Mutating a nanobody against a bacterial thioredoxin-like domain

The target was a bacterial protein containing a thioredoxin-like fold, and the binder was a 124-residue nanobody. Every structure and binding effect described here was predicted by computation rather than measured.

Target sequence: MKIELYRTILCPRCLLVSRALQKIVAHSPHLELETIEVATNLMRTRKAGIKTVPTIKIGNDVLTGLILTPRMIHRFIEKHLQDNDSGPT

Starting nanobody: EVQLVESGGGLVQPGGSLRLSCAASGRTDNVKTMGWYRQAPGKGRELVAGINRGGSRTGYADSVKGRFTISRDNAKNTLYLQMNSLRPEDTAVYYCAFLIYDDDYYVGDLLAYWGQGTLVTVSS

Modelled complex:
């Protein structure tokens, strides 16, 4: 499952989210993290409809906000793992 | 509008040093972040180092941390990259960028101004 993180060059909240995602994917070989730096990916960012950072994207679903806690990130990822496995919602 | 001109690139041996400069002209009072990026042949442009407008925060790619230093001179409106302990994998065209956006997290209106690039070649 591919997880995309949209970020800018000096974004402290993006750094916190990146560290949380790196820990999660390090222990889950089926997860893949791609980091999209907005200034070098303006067209991709606009086509995806991303207007705020940090933003985590899995498929067509996004998680963004002023504060993204590790708990929020874990829940977002778990939601998509369970949906893919046809598990409980 | 912002216009950027990089300079200081060249051919250097491994272990050597170079100092890149990025001279900015035009209206820079709304620039929030400045940075250096690089693009090796056949690869995408990647972040190398960044600095905020006030100069109080800096960030570096892991591959250059401890070897490269970003700085700026507000009086000359110039961004610098000091590159020490250069390696062959640092070979790339180096670009400076000035980023304009209004909010801390809103990128919907982000504008990026780029220079033309300066070539750095690290080879024996």
């Amino acid at each position: 499952m591919k997880i995309e993180l949209y970020r800018t060059i000096l974004c402290p909240r993006c750094l916190l989210v990146s560290r949380a995602l790196q820990k999660i994917v390090a222990h889950s070989p089926h997860l893949e993290l791609e980091t999209i730096e907005v200034a070098t990916n303006l067209m991709r960012t606009r086509k995806a409809g991303i207007k705020t950072v940090p933003t985590i994207k899995i498929g067509n679903d996004v998680l963004t906000g002023l504060i993204l806690t590790p708990r929020m990130i874990h829940r977002f990822i778990e939601k998509h793992l369970q949906d893919n496995d046809s598990g409980p919602t | 509008e912002v216009q950027l001109v990089e300079s200081g690139g060249g051919l250097v041996q491994p272990g050597g040093s170079l100092r890149l400069s990025c001279a900015a002209s035009g209206r820079t009072d709304n620039v929030k972040t400045m940075g250096w990026y690089r693009q090796a042949p056949g690869k995408g442009r990647e972040l190398v180092a960044g600095i905020n407008r006030g100069g109080s925060r800096t960030g570096y790619a892991d591959s250059v941390k401890g070897r490269f230093t970003i700085s700026r001179d507000n009086a000359k409106n110039t961004l610098y990259l000091q590159m020490n302990s250069l390696r062959p994998e640092d070979t790339a065209v180096y670009y400076c960028a000035f980023l304009i956006y209004d909010d801390d997290y809103y990128v919907g209106d982000l504008l990026a101004y780029w220079g033309q690039g300066t070539l750095v070649t690290v080879s024996s």

Residues are numbered sequentially along each chain, without an antibody scheme. The starting design bound through its CDRs and framework. Its Thr33 and Leu47 lay against target Ile9, with Thr33 also reaching Leu10, while its Tyr37 hydrogen-bonded to target Glu37. Its Arg45, Leu99 and Trp114 covered the target helix at Ala39 and Thr40. CDR3 residues Tyr105, Val107 and Gly108 formed backbone hydrogen bonds with the target loop spanning Lys51 to Val53.

All mutations were in the nanobody, and each variant was built on and compared with the baseline, the best design so far.

Variant 1. G54D+S56T+D109G changed three loop residues that had no lasting target contact. My read of the prediction was no real difference in affinity. The replacements made no steady contacts either, which probably explains the indifference. The baseline stayed.

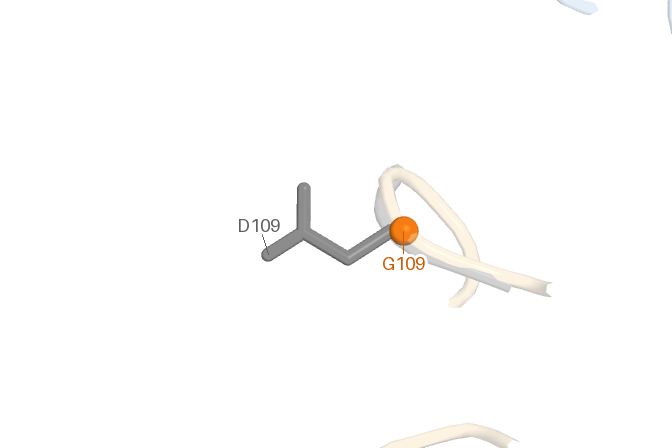
D109G is shown with no target residue near enough to draw; close-ups color old side chains gray, new ones orange and target residues blue. Throughout, dashed lines are the polar contacts of just the one model drawn; some don't hold up in repeat predictions, and the text doesn't count them.

Variant 2. G50P+L99V+Y106F replaced a glycine grazing target Ile9 and Leu10, a leucine against target Ala39 and a tyrosine against target Lys51. Predicted affinity turned out far lower, and the variant was dropped. No reliable pose emerged, leaving the cause uncertain, though proline may have distorted the strand leading into CDR2.

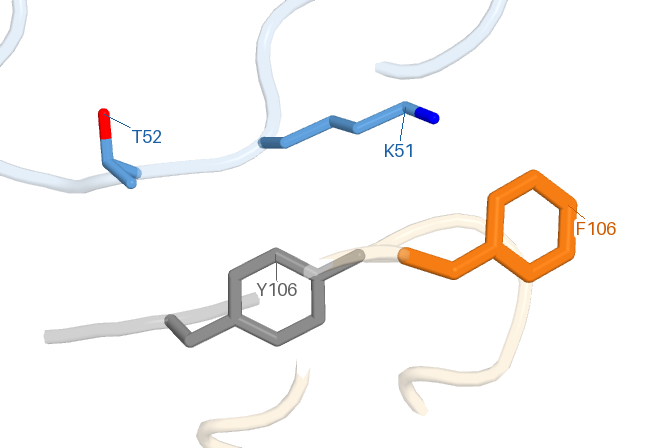
Y106F is overlaid on the baseline pose beside target Lys51 and Thr52.

Variant 3. In M34F+N52H+G59A, Met34 had brushed target Ile9, and the other two target Leu10. The nanobody was predicted to bind about as strongly as before, so the baseline stood. The new contacts remained faint, with Ala59 also brushing Ile9, while nanobody Trp114 left target Ala39. These peripheral changes apparently added little buried surface.

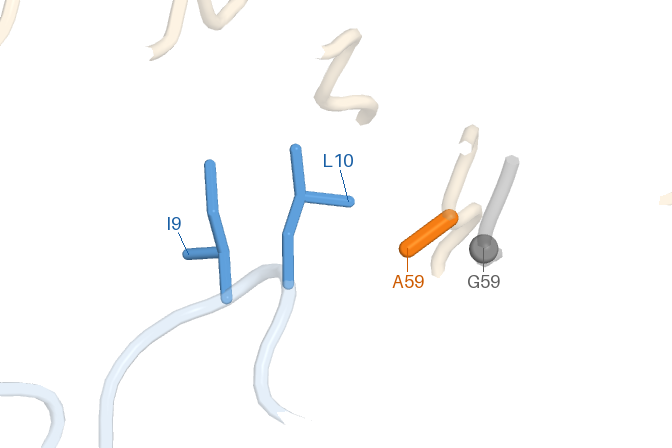
G59A is shown beside target Ile9 and Leu10.

Variant 4. T33P+G50N+I51A altered Thr33, which rested on target Ile9 and Leu10, and two residues at the fringe of that patch. The modelled nanobody likely bound far more loosely and was discarded. Its placement was uncertain. Proline removes a backbone hydrogen-bond donor, and asparagine may have crowded a nonpolar surface.

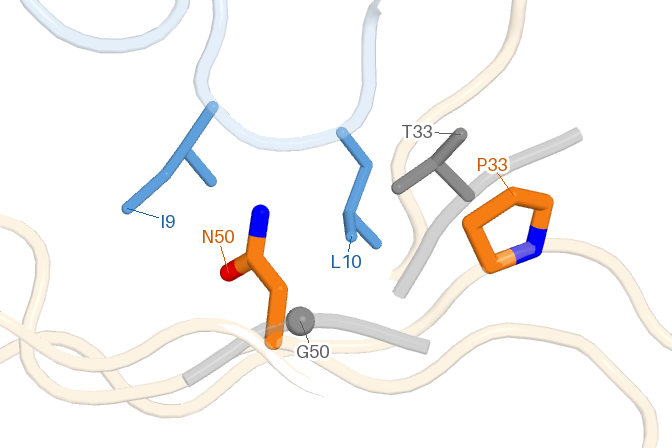
G50N and T33P are shown near target Ile9 and Leu10.

Variant 5. I51L+R57F+A112L changed three light contacts: Ile51 with target Leu10, Arg57 with target Leu10 and Pro12, and Ala112 with target Ala39 and Leu42. In a word, the predicted result was worse, and the baseline held. Without a dependable pose, no contact explained why extra hydrophobic bulk did not help.

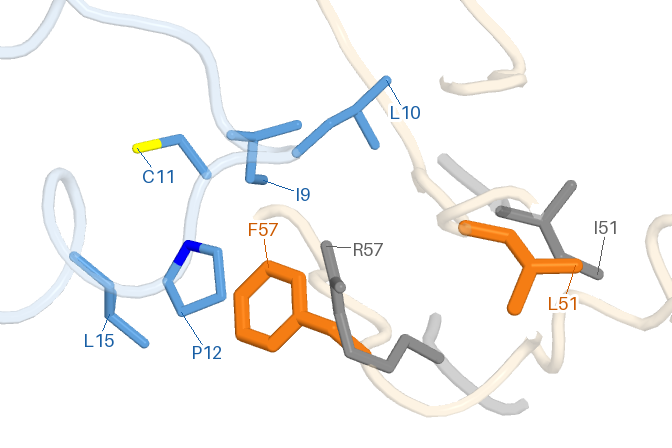
R57F and I51L are shown with target Ile9, Leu10, Cys11, Pro12 and Leu15.

Variant 6. G50N+I51W+Y101V revisited the pair bordering target Leu10 and replaced a tyrosine skimming target Thr8. The prediction pointed to a large loss in affinity, so nothing was kept. The complex could not be placed confidently. Position 51 usually faces a nanobody's core, where tryptophan might not fit.

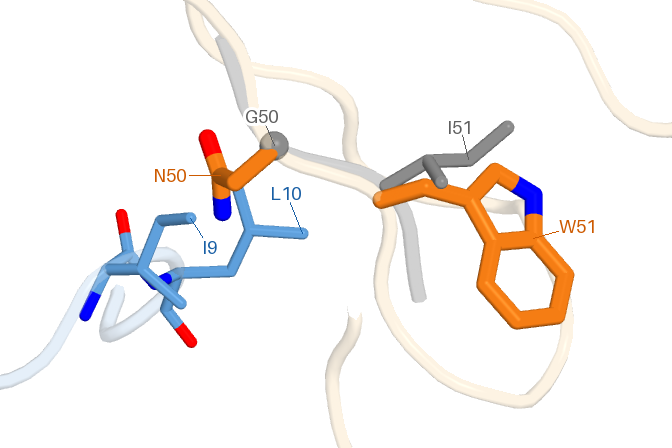
G50N and I51W are overlaid on the baseline pose near target Ile9 and Leu10.

Variant 7. G50T+I51R+Y105L changed that pair again, along with Tyr105, which contacted target Arg13, Thr52 and Leu66 and bonded to the backbone of Val53. Computed affinity came out far lower, and the baseline remained. No clear pose resulted. Burying arginine or losing the broad aromatic ring could each have been costly.

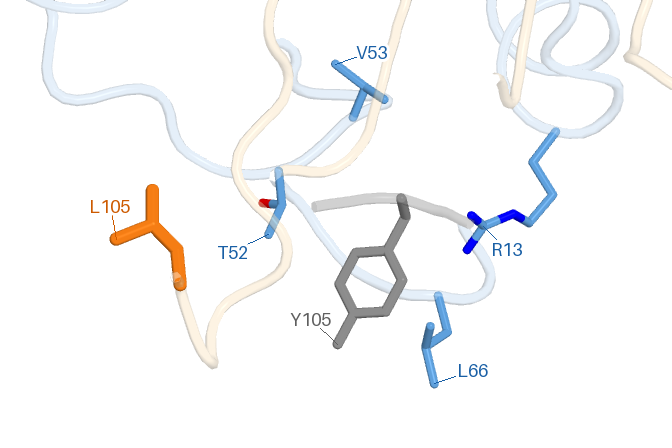
Y105L is overlaid on the baseline pose among target Arg13, Thr52, Val53 and Leu66.

Variant 8. G35L+Y105V+Y106K replaced a glycine close to target Ile9 and both tyrosines lining the target's Lys51 loop. Binding was predicted to be much weaker, and the variant was set aside. The pose was unreliable, but lysine beside target Lys51 could have added charge repulsion to the loss of two rings.

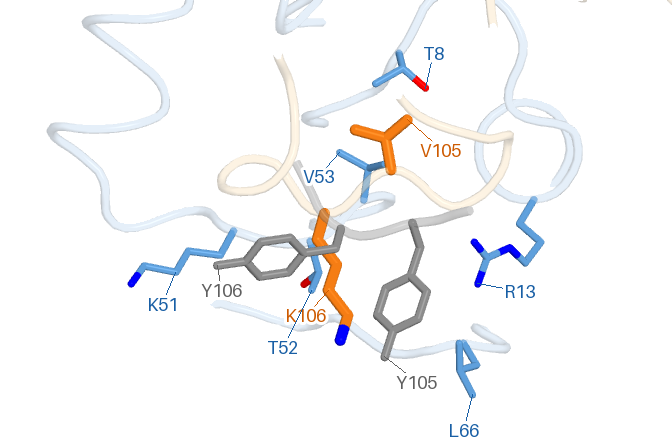
Y105V and Y106K are overlaid on the baseline pose with target Thr8, Arg13, Lys51, Thr52, Val53 and Leu66.

Variant 9. V107W changed a valine nestled among target Val38, Lys51, Thr52 and Val53, with a backbone bond to Lys51. The nanobody was expected to bind far more loosely, and valine stayed. Although no trustworthy pose emerged, this single mutation isolated the position. The pocket was probably too small for an indole ring.

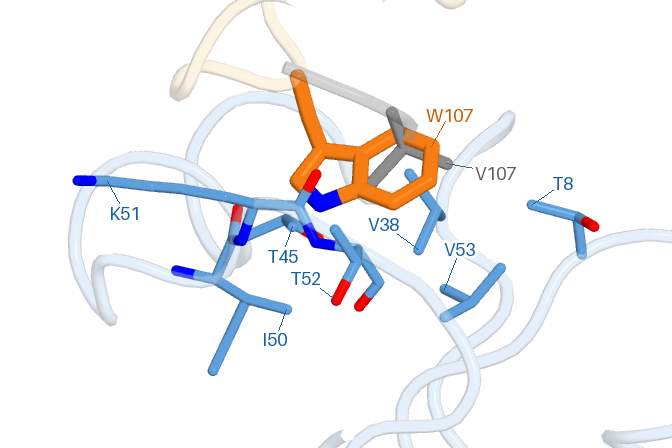
V107W is shown with target Thr8, Val38, Thr45, Ile50, Lys51, Thr52 and Val53.

Variant 10. G59I+Y105H+G108W replaced a glycine grazing target Leu10 and two residues bonded to the target backbone at Val53 and Lys51. The predicted verdict was worse, leaving the baseline unchanged. No convincing pose was found. Gly108 may need its small size or flexibility to approach the target so closely.

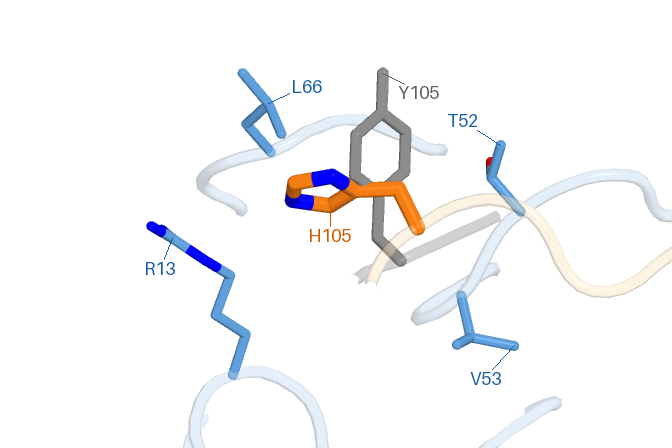
Y105H is shown with target Arg13, Thr52, Val53 and Leu66.

Variant 11. G35Q+Y101L+A112M altered marginal contacts with target Ile9, Thr8 and the Ala39/Leu42 patch, respectively. I read the prediction as a large loss in affinity, and the baseline stood. The pose was unresolved. Both replacements of Gly35 had now accompanied large losses, perhaps reflecting limited room.

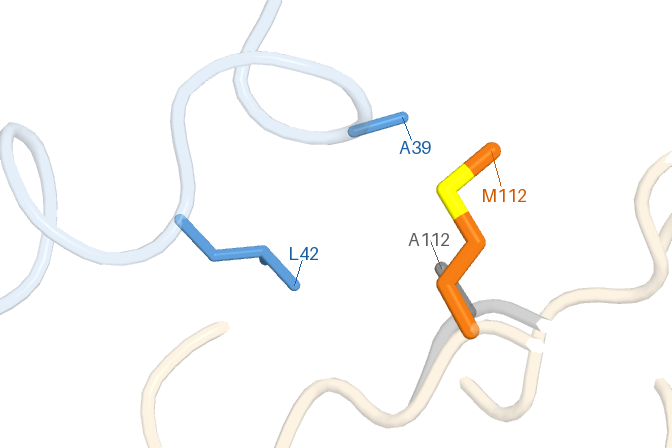
A112M is shown beside target Ala39 and Leu42.

Variant 12. T33Y+G50I+Y105E changed two residues facing target Ile9 and Leu10, plus the tyrosine between target Arg13 and Leu66. Modelled affinity turned out lower, and the variant was rejected. With no secure pose, there was no evidence that glutamate paired with Arg13. Every variant replacing Gly50 had fared poorly, always alongside other mutations.

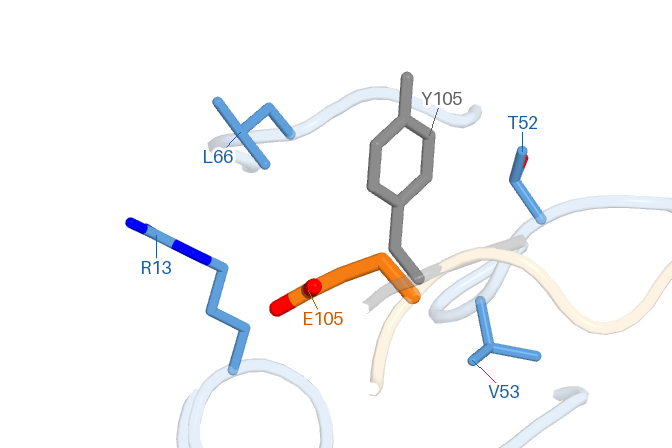
Y105E is shown with target Arg13, Thr52, Val53 and Leu66.

Variant 13. T33W+Y106K+G108A replaced the threonine on target Ile9 and Leu10 and two residues engaging target Lys51. The nanobody was predicted to bind more weakly, so the baseline held. Its position was again uncertain. Crowding at 33 or 108 and repulsion at 106 were all plausible causes.

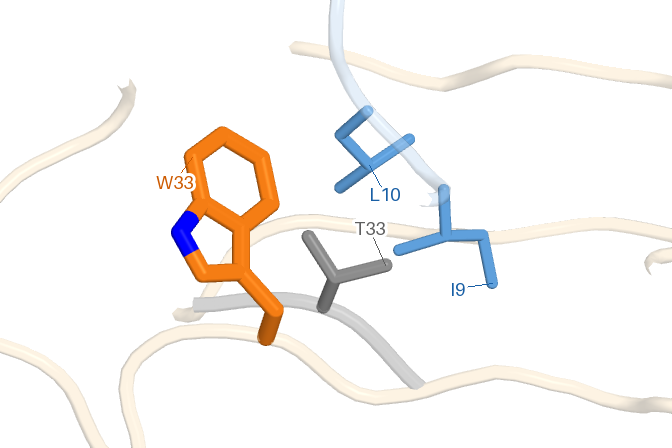
T33W is shown beside target Ile9 and Leu10.

Variant 14. T33I+L110M+A112V changed that threonine, a leucine brushing target Thr8, Val38 and Leu42, and an alanine brushing target Ala39 and Leu42. The modelled nanobody likely bound tighter and became the baseline. Ile33 retained both contacts. Met110 settled against target Val38, Ala39 and Leu42, with a hydrogen bond to target Arg46 involving backbone. Val112 covered Ala39 and Leu42, while nanobody Trp114 lost Ala39. Modest nonpolar changes probably improved the fit, though none could be credited individually.

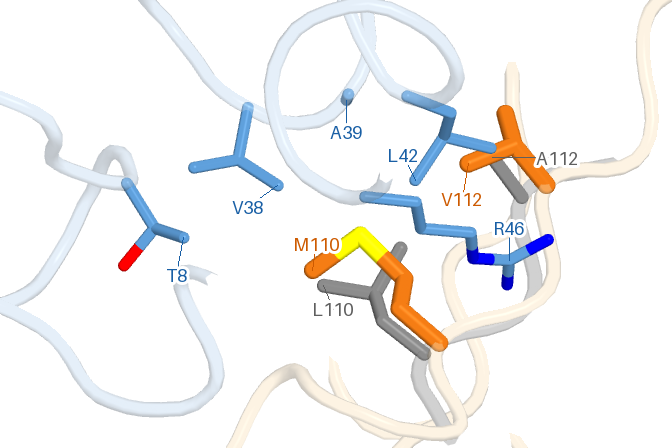
L110M and A112V are shown with target Thr8, Val38, Ala39, Leu42 and Arg46.

Variant 15. L99A shortened the leucine resting against target Ala39. In a word, predicted binding was worse, and leucine stayed. Ala99 made no steady contact, probably leaving a gap over the helix. Nanobody Tyr105 also traded this baseline's contacts with target Cys11 and Arg13 for Thr52 and Leu66.

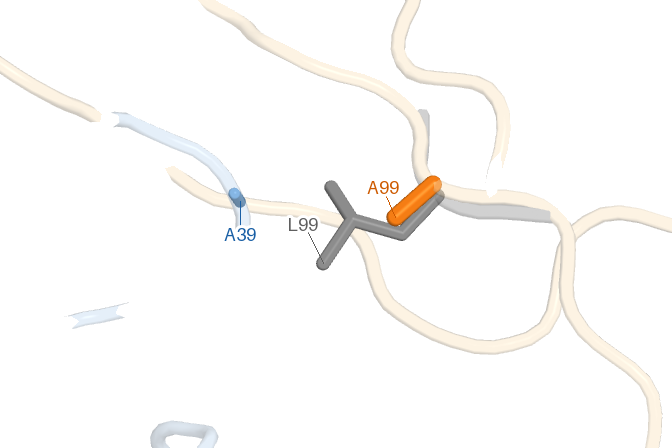
L99A is shown beside target Ala39.

Variant 16. R57V+Y106F+V107A changed an arginine now lying against target Pro12, the tyrosine on target Lys51 and the pocket-filling valine. The prediction indicated a large drop in affinity, and the baseline remained. Val57 only skimmed target Leu10, and Phe106 contacted target Thr52 instead. Ala107 kept its backbone bond but lost its packing, suggesting an underfilled pocket. Nanobody Tyr105 and Val112 also lost target Cys11 and Leu42, respectively.

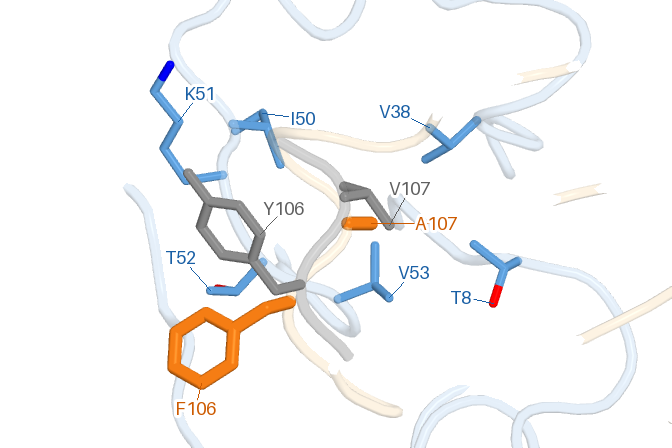
V107A and Y106F are shown with target Thr8, Val38, Ile50, Lys51, Thr52 and Val53.

Variant 17. G59Q replaced a glycine in faint contact with target Ile9 and Leu10. Predicted affinity turned out higher, and the mutation was kept. Gln59 lay against both residues and hydrogen-bonded to the Leu10 backbone. That combination probably explained the gain, since alanine and isoleucine lack such a polar tip. Nanobody Tyr105 shifted as in variant 15, so that shift was an unlikely explanation.

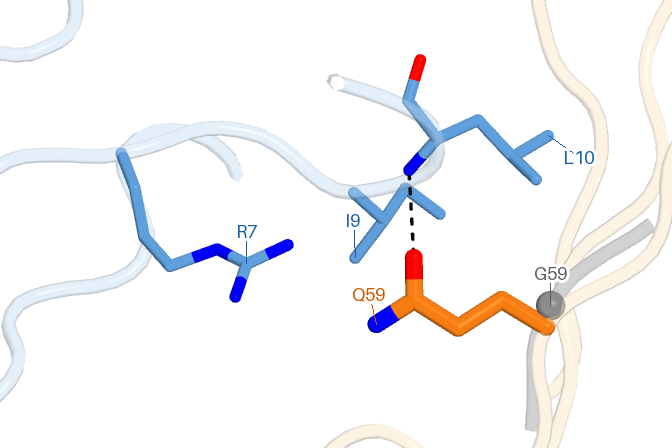
G59Q is shown with target Arg7, Ile9 and Leu10.

The best design overall carried T33I+G59Q+L110M+A112V. It was predicted to bind far better than the start, with moderate confidence in its interface.

Final nanobody: EVQLVESGGGLVQPGGSLRLSCAASGRTDNVKIMGWYRQAPGKGRELVAGINRGGSRTQYADSVKGRFTISRDNAKNTLYLQMNSLRPEDTAVYYCAFLIYDDDYYVGDMLVYWGQGTLVTVSS

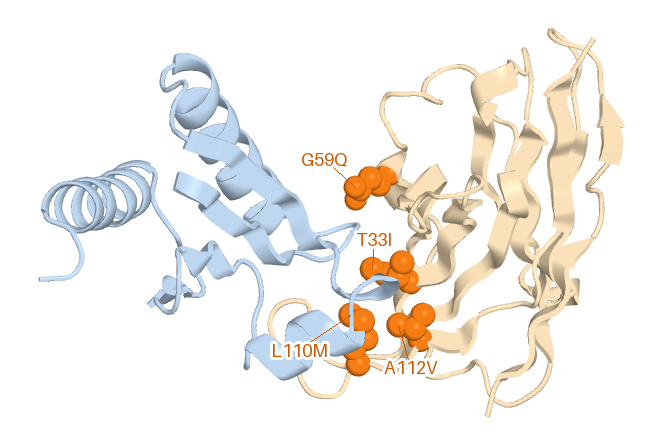
The final complex shows the target in pale blue, the nanobody in pale orange and the mutated side chains as orange spheres.

The predictions favored a snug fit at three target patches. At target Ile9 and Leu10, they favored nanobody Ile33 and Leu47 for nonpolar packing, with Gln59 reaching the backbone. Along the target helix from Val38 to Leu42, they favored aliphatic Leu99, Met110 and Val112, beside the untested framework contacts of Tyr37, Arg45 and Trp114. At target Lys51 to Val53, they favored preserving the backbone bonds, with a valine-sized residue at nanobody position 107, tyrosines at 105 and 106, and glycine at 108.

The clearest things to avoid were tryptophan at 107 and alanine at 99. Replacing nanobody Gly35, Gly50, Ile51, Tyr105, Tyr106 or Gly108, or putting a ring at 33, also accompanied predicted losses, but only in combination with other mutations.